The target is acylphosphatase from Cyanophyceae, and the binder is a nanobody.

Target, numbered sequentially from 1: MEQIRAVVHGVVQGVGFRYHTRHTAQQLGVKGFVRNQPDGTVEIVAVGTSDQLNSLLDWANQGPVSAQVTKVEVDPHTGSAHFDDFTIER

Starting nanobody, also numbered straight through: QVQLQESGGGLVAAGGSLRLSCAASGNTFNIYWMGWYRQAPGKERELVASINNKNLIRYADSVKGRFTISRDNAKNTVYLAMASLKPEDTAVYYCAAELRRETYSWELREEDIDYWGQGTQVTVSS

Folding the sequences together gives this model.
């Protein structure tokens, strides 16, 4: 199991991004959260296998039909938090 | 089968800027990850930045905010725009590529790199 933090850039707030991210993560079995950030980006913290995380990030690069994703920046997440589900956070 | 050719290295004063390019040729339609590694004398080679064919991007902490990676899939070329250069950025910079495979990591990993460029020297003087 690996843990990542990703920041999604573009026109990504107010377009259903967080809802669809949670749905996709739940379908993949990925745990963590998604939230809007004050700078207009979307933050994803995710825990899963390398393949599950790549699949979630591949989706995030596309986003929902209303979004315009320009890039996704990803880093290893070094926190020791555990997650039981995938939630939308504030 | 894939050849990587770096360009844009050179000598630059501290605080200056350079733009590296790496053009891939050969059977390039299979390239998934591209990226830049660097190696300073006496140090291990380290990731600088990586980008997949959909603009999933990772930077080393030491270059965040100063370096920008980008990729032109039509030209099979990856770029590294380096700003605010410091003497500790002095290194040979290597282009790297990972081909498509059945499964991928969310990041470019050195053990998964299929092709390396020859390297281009970047020297930052005080």
């Amino acid at each position: 199991m690996e843990q990542i933090r990703a920041v999604v850039h573009g026109v990504v707030q107010g377009v259903g991004f967080r809802y669809h991210t949670r749905h996709t993560a739940q379908q993949l079995g990925v745990k963590g959260f998604v939230r809007n950030q004050p700078d207009g980006t979307v933050e994803i913290v995710a825990v899963g296998t390398s393949d599950q995380l790549n699949s979630l990030l591949d989706w995030a690069n596309q986003g929902p039909v209303s979004a315009q994703v320009t890039k996704v920046e990803v880093d290893p997440h070094t926190g020791s938090a555990h997650f039981d589900d995938f939630t939308i956070e504030r | 089968q894939v050849q990587l050719q770096e360009s844009g290295g050179g000598l630059v004063a501290a605080g200056g800027s350079l733009r590296l390019s790496c053009a891939a040729s050969g059977n390039t339609f299979n390239i998934y990850w591209m990226g830049w590694y660097r190696q300073a004398p006496g140090k291990e080679r380290e990731l600088v930045a990586s980008i997949n064919n959909k603009n999933l991007i990772r930077y080393a902490d030491s270059v965040k905010g100063r370096f920008t990676i980008s990729r032109d899939n039509a030209k099979n070329t990856v770029y590294l725009a380096m700003a605010s250069l410091k003497p500790e950025d002095t290194a040979v910079y290597y282009c790297a590529a990972e081909l498509r495979r059945e499964t991928y990591s969310w990041e470019l990993r050195e053990e998964d790199i299929d092709y390396w460029g020859q390297g281009t020297q970047v020297t930052v003087s005080s």

Every structure and every outcome below is computed by a model; no assay has measured any of it.

## I57F

The first mutant swaps one CDR2 residue of the binder, I57, for phenylalanine. Does I57F leave the nanobody binding acylphosphatase better or worse than the template, the best design so far?

Worse, and by a wide margin, in the prediction. I57 rests on the target's K71, while its backbone pairs with V72 and V74. F57 keeps that pairing and spreads over K71, V72 and E73. Elsewhere, the binder's Y104 and W106 gain backbone H-bonds to the target's N54, and K54 loses its packing against N61. The contacts don't account for so large a drop; the bulkier ring may simply fit poorly. The template stays as it was.

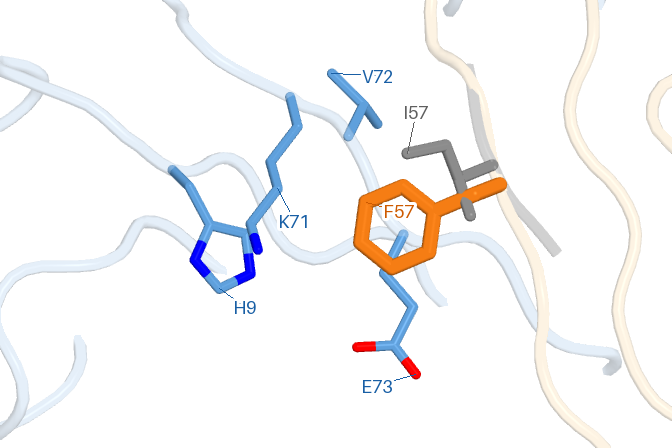
I57F in close-up, with the old side chain gray, the new one orange, and the target's H9, K71, V72 and E73 blue. Only one of the repeated predictions is pictured each time, with dashes for its possible hydrogen bonds; the text goes by what most predictions agree on, which may be fewer bonds.

## N55W

Two positions earlier in CDR2 sits N55. Relative to the template, is the N55W mutant a tighter or a looser binder of the target?

Looser, by a large predicted margin. The side chain of N55 H-bonds to the backbone of the target's T70 and lies against K71, while its own backbone pairs with V72. W55 keeps the backbone pairing but trades the rest for packing against T70. Probably a large, mostly nonpolar ring is a poor substitute for a compact polar group here. The change is dropped.

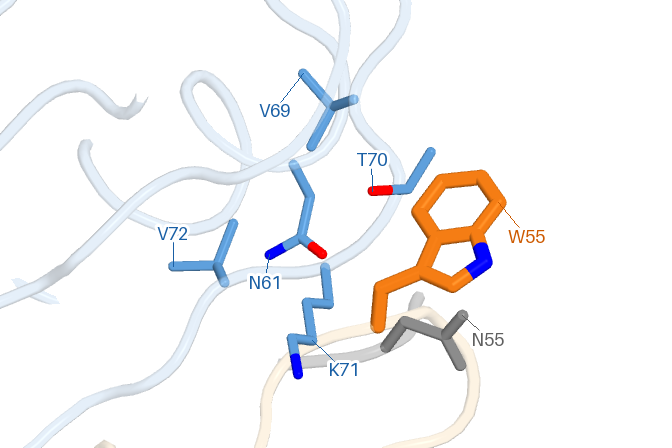
N55W in close-up, with the target's N61, V69, T70, K71 and V72.

## F29S/N55S/T103K

Now three changes arrive together: F29S in CDR1, N55S in CDR2 and T103K in CDR3. Is this mutant predicted to be an improvement on the template?

Yes, an improvement. Neither F29 nor S29 makes a lasting contact with the target. S55 gives up the H-bond to T70 but still lies against K71 and pairs with V72. K103 rests on the target's D51, as T103 did. A positive lysine beside a negative aspartate is a plausible help, but the three changes can't be separated. All three join the template.

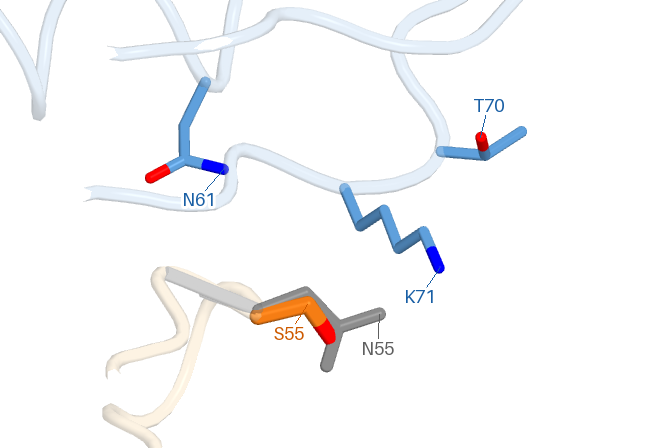
N55S in close-up, with the target's N61, T70 and K71.

## Y104P

Next to K103 in CDR3 is Y104, which only grazes the target's S50, D51 and N54. Does Y104P leave the nanobody binding better or worse than the template?

Better, the model predicts. P104 settles against N54, and the binder's neighbors join in: Y32 H-bonds to N54, W106 packs against it, and K54 rests on D58. The price is a salt bridge between the binder's R58 and the target's D75. The fuller set of contacts around N54 probably outweighs that loss. P104 is carried forward.

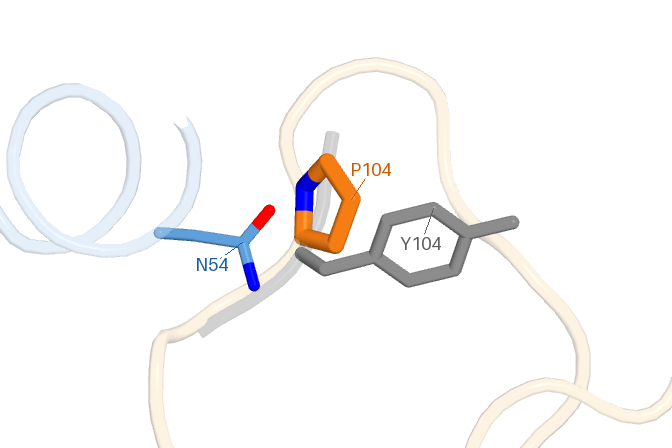
Y104P in close-up, with the target's N54.

## Y32E/N52I/Y59W

This mutant changes Y32 in CDR1 along with N52 and Y59 in CDR2. With Y32E, N52I and Y59W in place, is it a tighter or a looser binder than the template?

Looser, and far so by prediction. In the template, Y32 H-bonds to the target's N54, Y59 lightly brushes E73 and D75, and N52 has no lasting contact. The mutant's placement on the target is too uncertain for its new contacts to be read. Losing the tyrosine at 32 may matter, but nothing here isolates it. The template is unchanged.

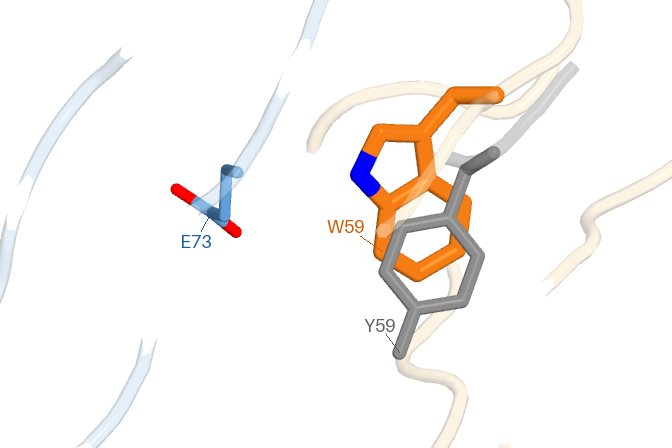
Y59W in close-up, with the target's E73.

## L56S

L56 sits in the middle of CDR2. Is the L56S mutant predicted to be an improvement on the template?

No, a step backward. L56 nestles against the target's L57, V72 and V74; S56 leaves them and H-bonds to N61 instead. Y32 gains an H-bond to D58, but K54 loses its salt bridge there, and P104 and S105 lose contacts with N54. The binder's E107 also comes near the target's E2, which carries the same charge. A small polar side chain likely can't replace leucine's greasy contact. L56 stays.

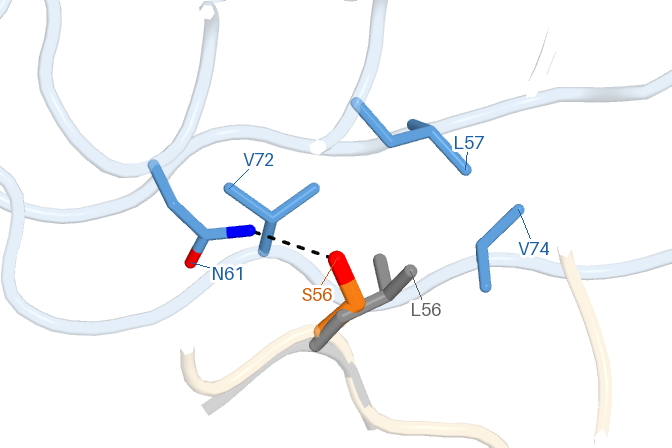
L56S in close-up, with the target's L57, N61, V72 and V74.

## Y32M/N52S/K103P

Three loops change at once here: Y32M in CDR1, N52S in CDR2 and K103P in CDR3. Does the mutant bind better or worse than the template?

Worse, by a large margin in the prediction. M32 has only a glancing contact with the target's N54, where Y32 had an H-bond. P103 makes little of D51, and position 52 touches nothing lasting either way. S105 loses its H-bonds to S50 and N54, although P104's backbone gains one to S50. Methionine can't offer tyrosine's hydroxyl, and proline lacks lysine's charge, but the blame can't be divided. None of the changes is kept.

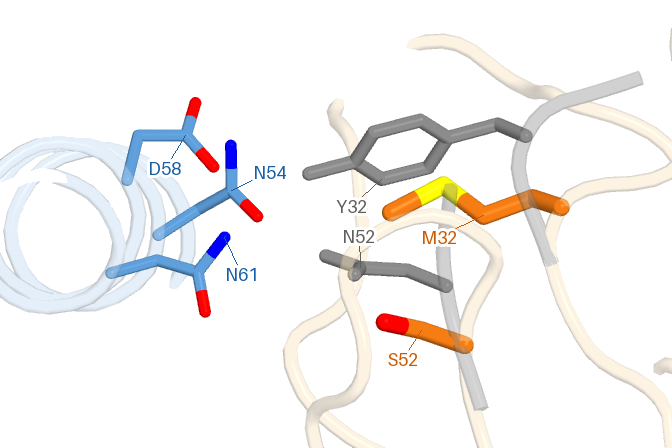
Y32M and N52S in close-up, with the target's N54, D58 and N61.

## N52Y/L56S/R58S

All three changes now fall in CDR2: N52Y, L56S and R58S. Is this mutant a tighter or a looser binder than the template?

Looser, by a wide predicted margin. L56 covers the target's L57, V72 and V74, and R58 lies against P76; N52 has no lasting contact. The mutant has no settled placement, so its replacement contacts stay unknown. L56S is already predicted to weaken binding alone, which probably contributes here, while the shares of N52Y and R58S remain open. The template holds.

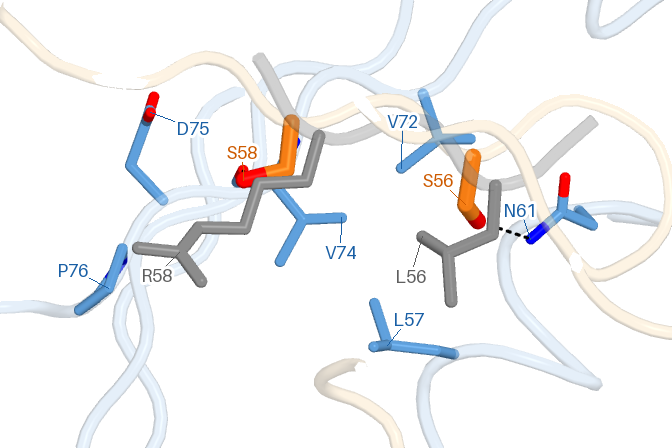
L56S and R58S in close-up, with the target's L57, N61, V72, V74, D75 and P76.

## Y32S

This time Y32 changes alone. Is the Y32S mutant predicted to be an improvement on the template?

No, a large step backward. Y32's H-bond to the target's N54 goes, and S32 finds no lasting contact of its own. The loss spreads into CDR3: K103 leaves D51, S105 loses its backbone H-bond to N54, and W106 leaves S50. Serine has a hydroxyl too, but is probably too small to fill tyrosine's place. Y32 stays.

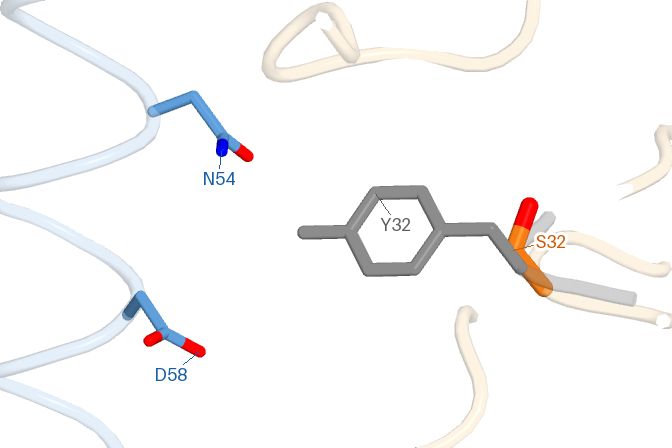
Y32S in close-up, with the target's N54 and D58.

## S105D

S105, in CDR3, H-bonds to the target's S50, and its backbone H-bonds to N54. Does S105D leave the nanobody binding better or worse than the template?

Worse, according to the prediction. D105 keeps both H-bonds, so its own contacts don't explain the result. Around it, P104 loses its packing against N54, and the binder's E107 comes near the like-charged E2 of the target. Adding a negative charge to a binder that faces several acidic residues may be part of the cost. S105 stays.

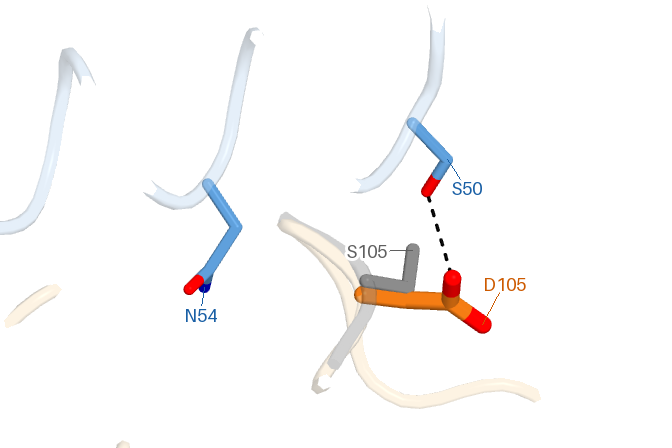
S105D in close-up, with the target's S50 and N54.

## L56F

Position 56 returns, now with an aromatic ring. Is the L56F mutant a tighter or a looser binder than the template?

Looser, and by a lot, in the prediction. F56 still covers the target's L57, V72 and V74, and even adds N61. Yet Y32 loses its H-bond to N54, and K54 no longer rests on D58 or N61. The larger side chain perhaps crowds its neighbors. L56 remains.

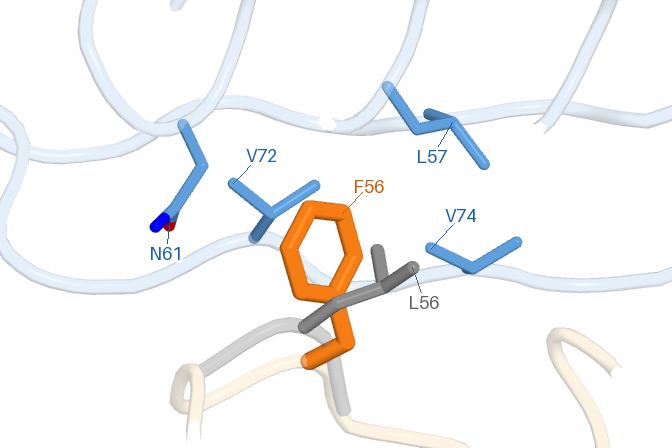
L56F in close-up, with the target's L57, N61, V72 and V74.

## K54I

K54, in CDR2, forms a salt bridge with the target's D58, lies against N61, and makes a backbone H-bond to N61. Is the K54I mutant predicted to be an improvement on the template?

No, a big step backward. The mutant's position on the target is unclear, so no new contacts can be trusted. One thing is certain: isoleucine has no charge, so it can't form the salt bridge with D58, and that is the likely cost. K54 stays.

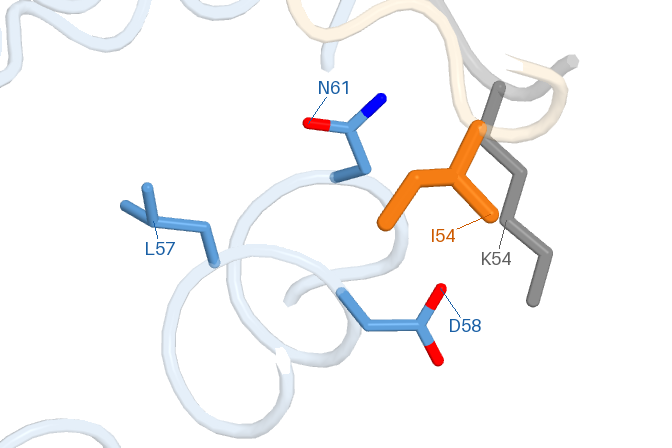
K54I laid onto the earlier design's pose, with the target's L57, D58 and N61.

## S55N/K103T/P104Y

This mutant restores three starting residues, leaving S29 as the only departure from the original nanobody. With S55N, K103T and P104Y together, does the nanobody bind better or worse than the template?

Worse, by a wide predicted margin. N55 regains its H-bond to the backbone of T70 and its packing on K71, and R58 regains its salt bridge with D75. But T103 and Y104 touch the target only lightly, Y32 loses its H-bond to N54, and S105 loses those to S50 and N54. The recovered contacts apparently don't make up for the CDR3 losses, though the three changes aren't separated. The template keeps S55, K103 and P104.

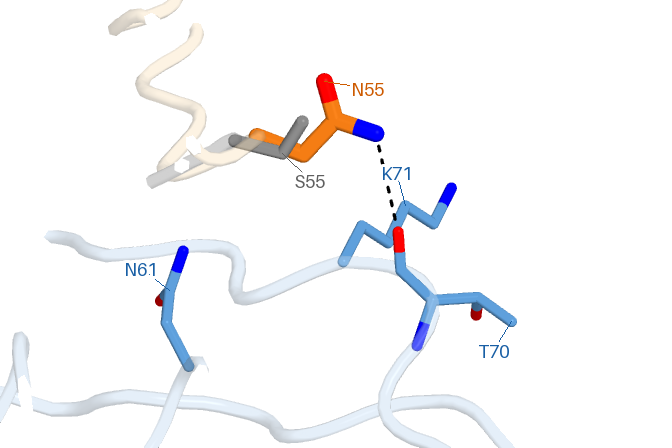
S55N in close-up, with the target's N61, T70 and K71.

## S55F

Here S55 changes alone, to phenylalanine. Is the S55F mutant a tighter or a looser binder than the template?

Looser, in the prediction. S55's backbone pairs with the target's V72; F55 loses that pairing and merely skims N61 and V72. K54 also loses its salt bridge with D58 and its packing on N61, and I57 leaves K71. As with tryptophan here, a big aromatic group seems too bulky. S55 stays.

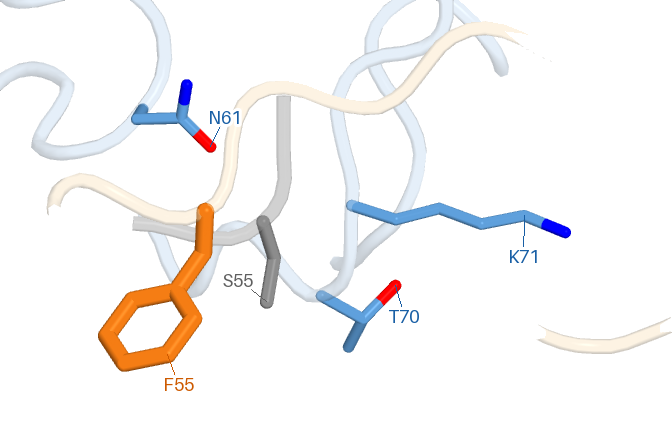
S55F in close-up, with the target's N61, T70 and K71.

## Y32N/K54R/K103N

One change falls in each CDR: Y32N, K54R and K103N. Is the mutant predicted to be an improvement on the template?

No, it falls far behind. R54 holds the salt bridge with the target's D58 and packs against N61, but the backbone H-bond to N61 is gone. N32 finds no lasting contact, and N103 only skims D51. W106 swaps S50 for L57, and I57 gains E73. Losing tyrosine at 32 is a likely contributor, since Y32S alone is also predicted to be far worse. No change is kept.

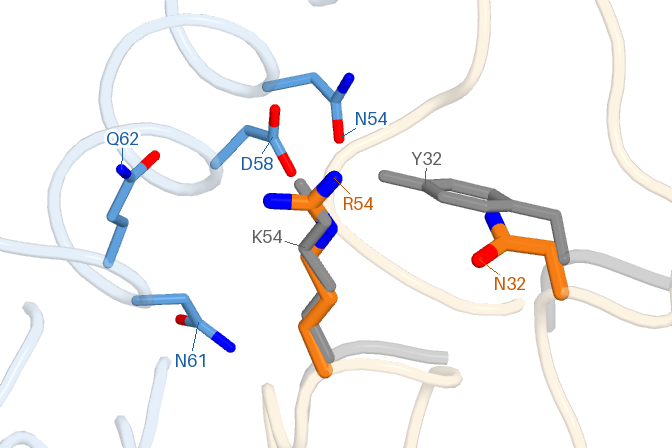
K54R and Y32N in close-up, with the target's N54, D58, N61 and Q62.

## S55T

Position 55 now takes threonine, which keeps serine's hydroxyl and adds a methyl group. Does S55T leave the nanobody binding better or worse than the template?

Better, by prediction. T55 keeps the backbone pairing with the target's V72, H-bonds to N61 and to the backbone of T70, and lies against K71. L56's backbone gains an H-bond to N61, and R58 regains its salt bridge with D75. K54's contact with D58 narrows to the salt bridge, and S105 loses its backbone H-bond to N54. A compact polar side chain seems to suit this spot. T55 joins the template.

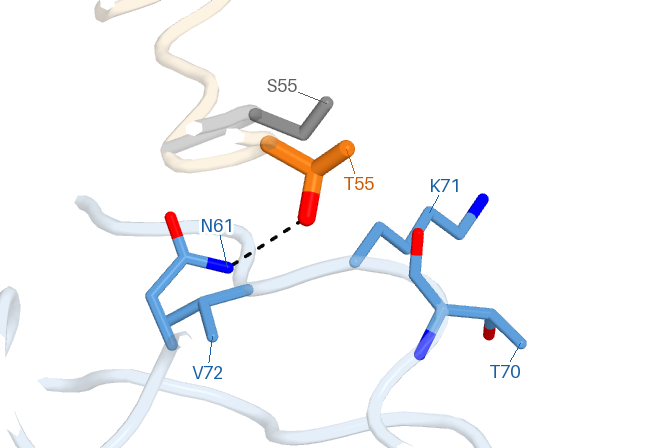
S55T in close-up, with the target's N61, T70, K71 and V72.

## Y59N

Y59, near the end of CDR2, only grazes the target's E73 and D75. Is the Y59N mutant a tighter or a looser binder than the template?

Neither; the predicted affinity is about equal. N59 has similarly light contact with V74 and D75. S105 loses its H-bond to S50, yet the prediction hardly moves. A side chain that touches so little probably has little to lose. Y59 stays.

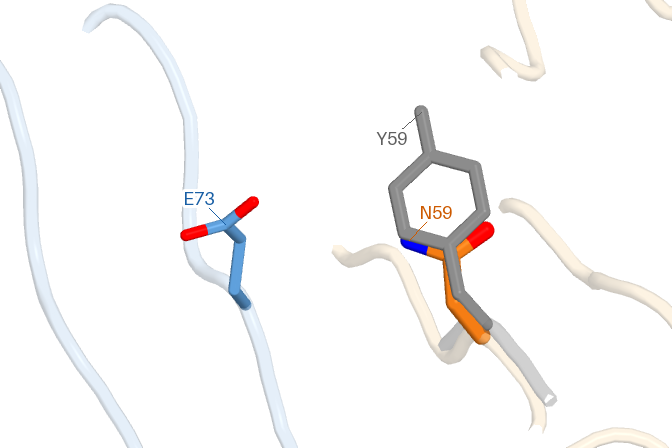
Y59N in close-up, with the target's E73.

## What this target wants

The best design is therefore the template with T55. It carries F29S, N55T, T103K and Y104P, and is predicted to bind far better than the starting nanobody.

Final design: QVQLQESGGGLVAAGGSLRLSCAASGNTSNIYWMGWYRQAPGKERELVASINNKTLIRYADSVKGRFTISRDNAKNTVYLAMASLKPEDTAVYYCAAELRREKPSWELREEDIDYWGQGTQVTVSS

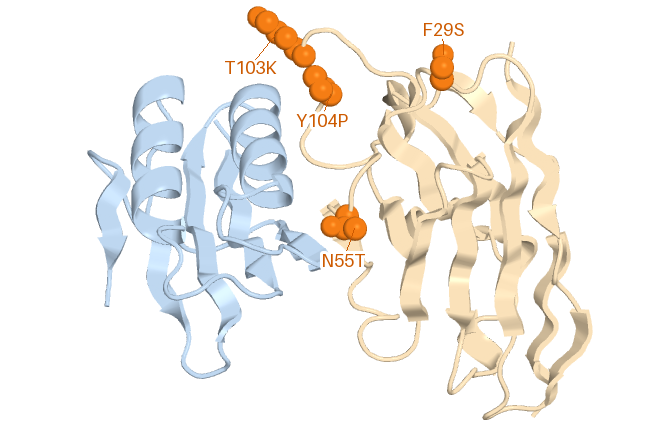
The whole final complex, target pale blue and binder pale orange, with the side chains that differ from the start as orange spheres.

In CDR2, the predictions favor a positive side chain at 54 to meet the target's D58. Lysine serves, isoleucine does not, and arginine keeps the salt bridge but is never tried alone. Position 55 favors something small and polar: threonine does best, while phenylalanine and tryptophan both lose. Position 56 wants leucine against L57, V72 and V74, since serine and phenylalanine each fare worse. Position 57 prefers isoleucine to phenylalanine.

In CDR1, Y32 looks hard to replace. Serine alone is far worse, and glutamate, methionine and asparagine appear only in combinations that also fail. In CDR3, proline at 104 helps by itself. Lysine at 103, near D51, is present in every improved design, but its own share is never isolated. Serine at 105 is favored over aspartate.

Other contacts are promising but less tested. W106 reaches E2, I4 and several neighbors, R109 and K64 form salt bridges with E2 and D75, and none of the three is ever varied. R58 also pairs with D75, but is changed only in company.

Overall, the predictions favor positive charge near the target's acidic residues, a snug leucine over its nonpolar patch, and compact polar groups by T70 and N61. They advise against extra bulk in the middle of CDR2 and against removing Y32. Position 59 appears more forgiving, at least toward asparagine.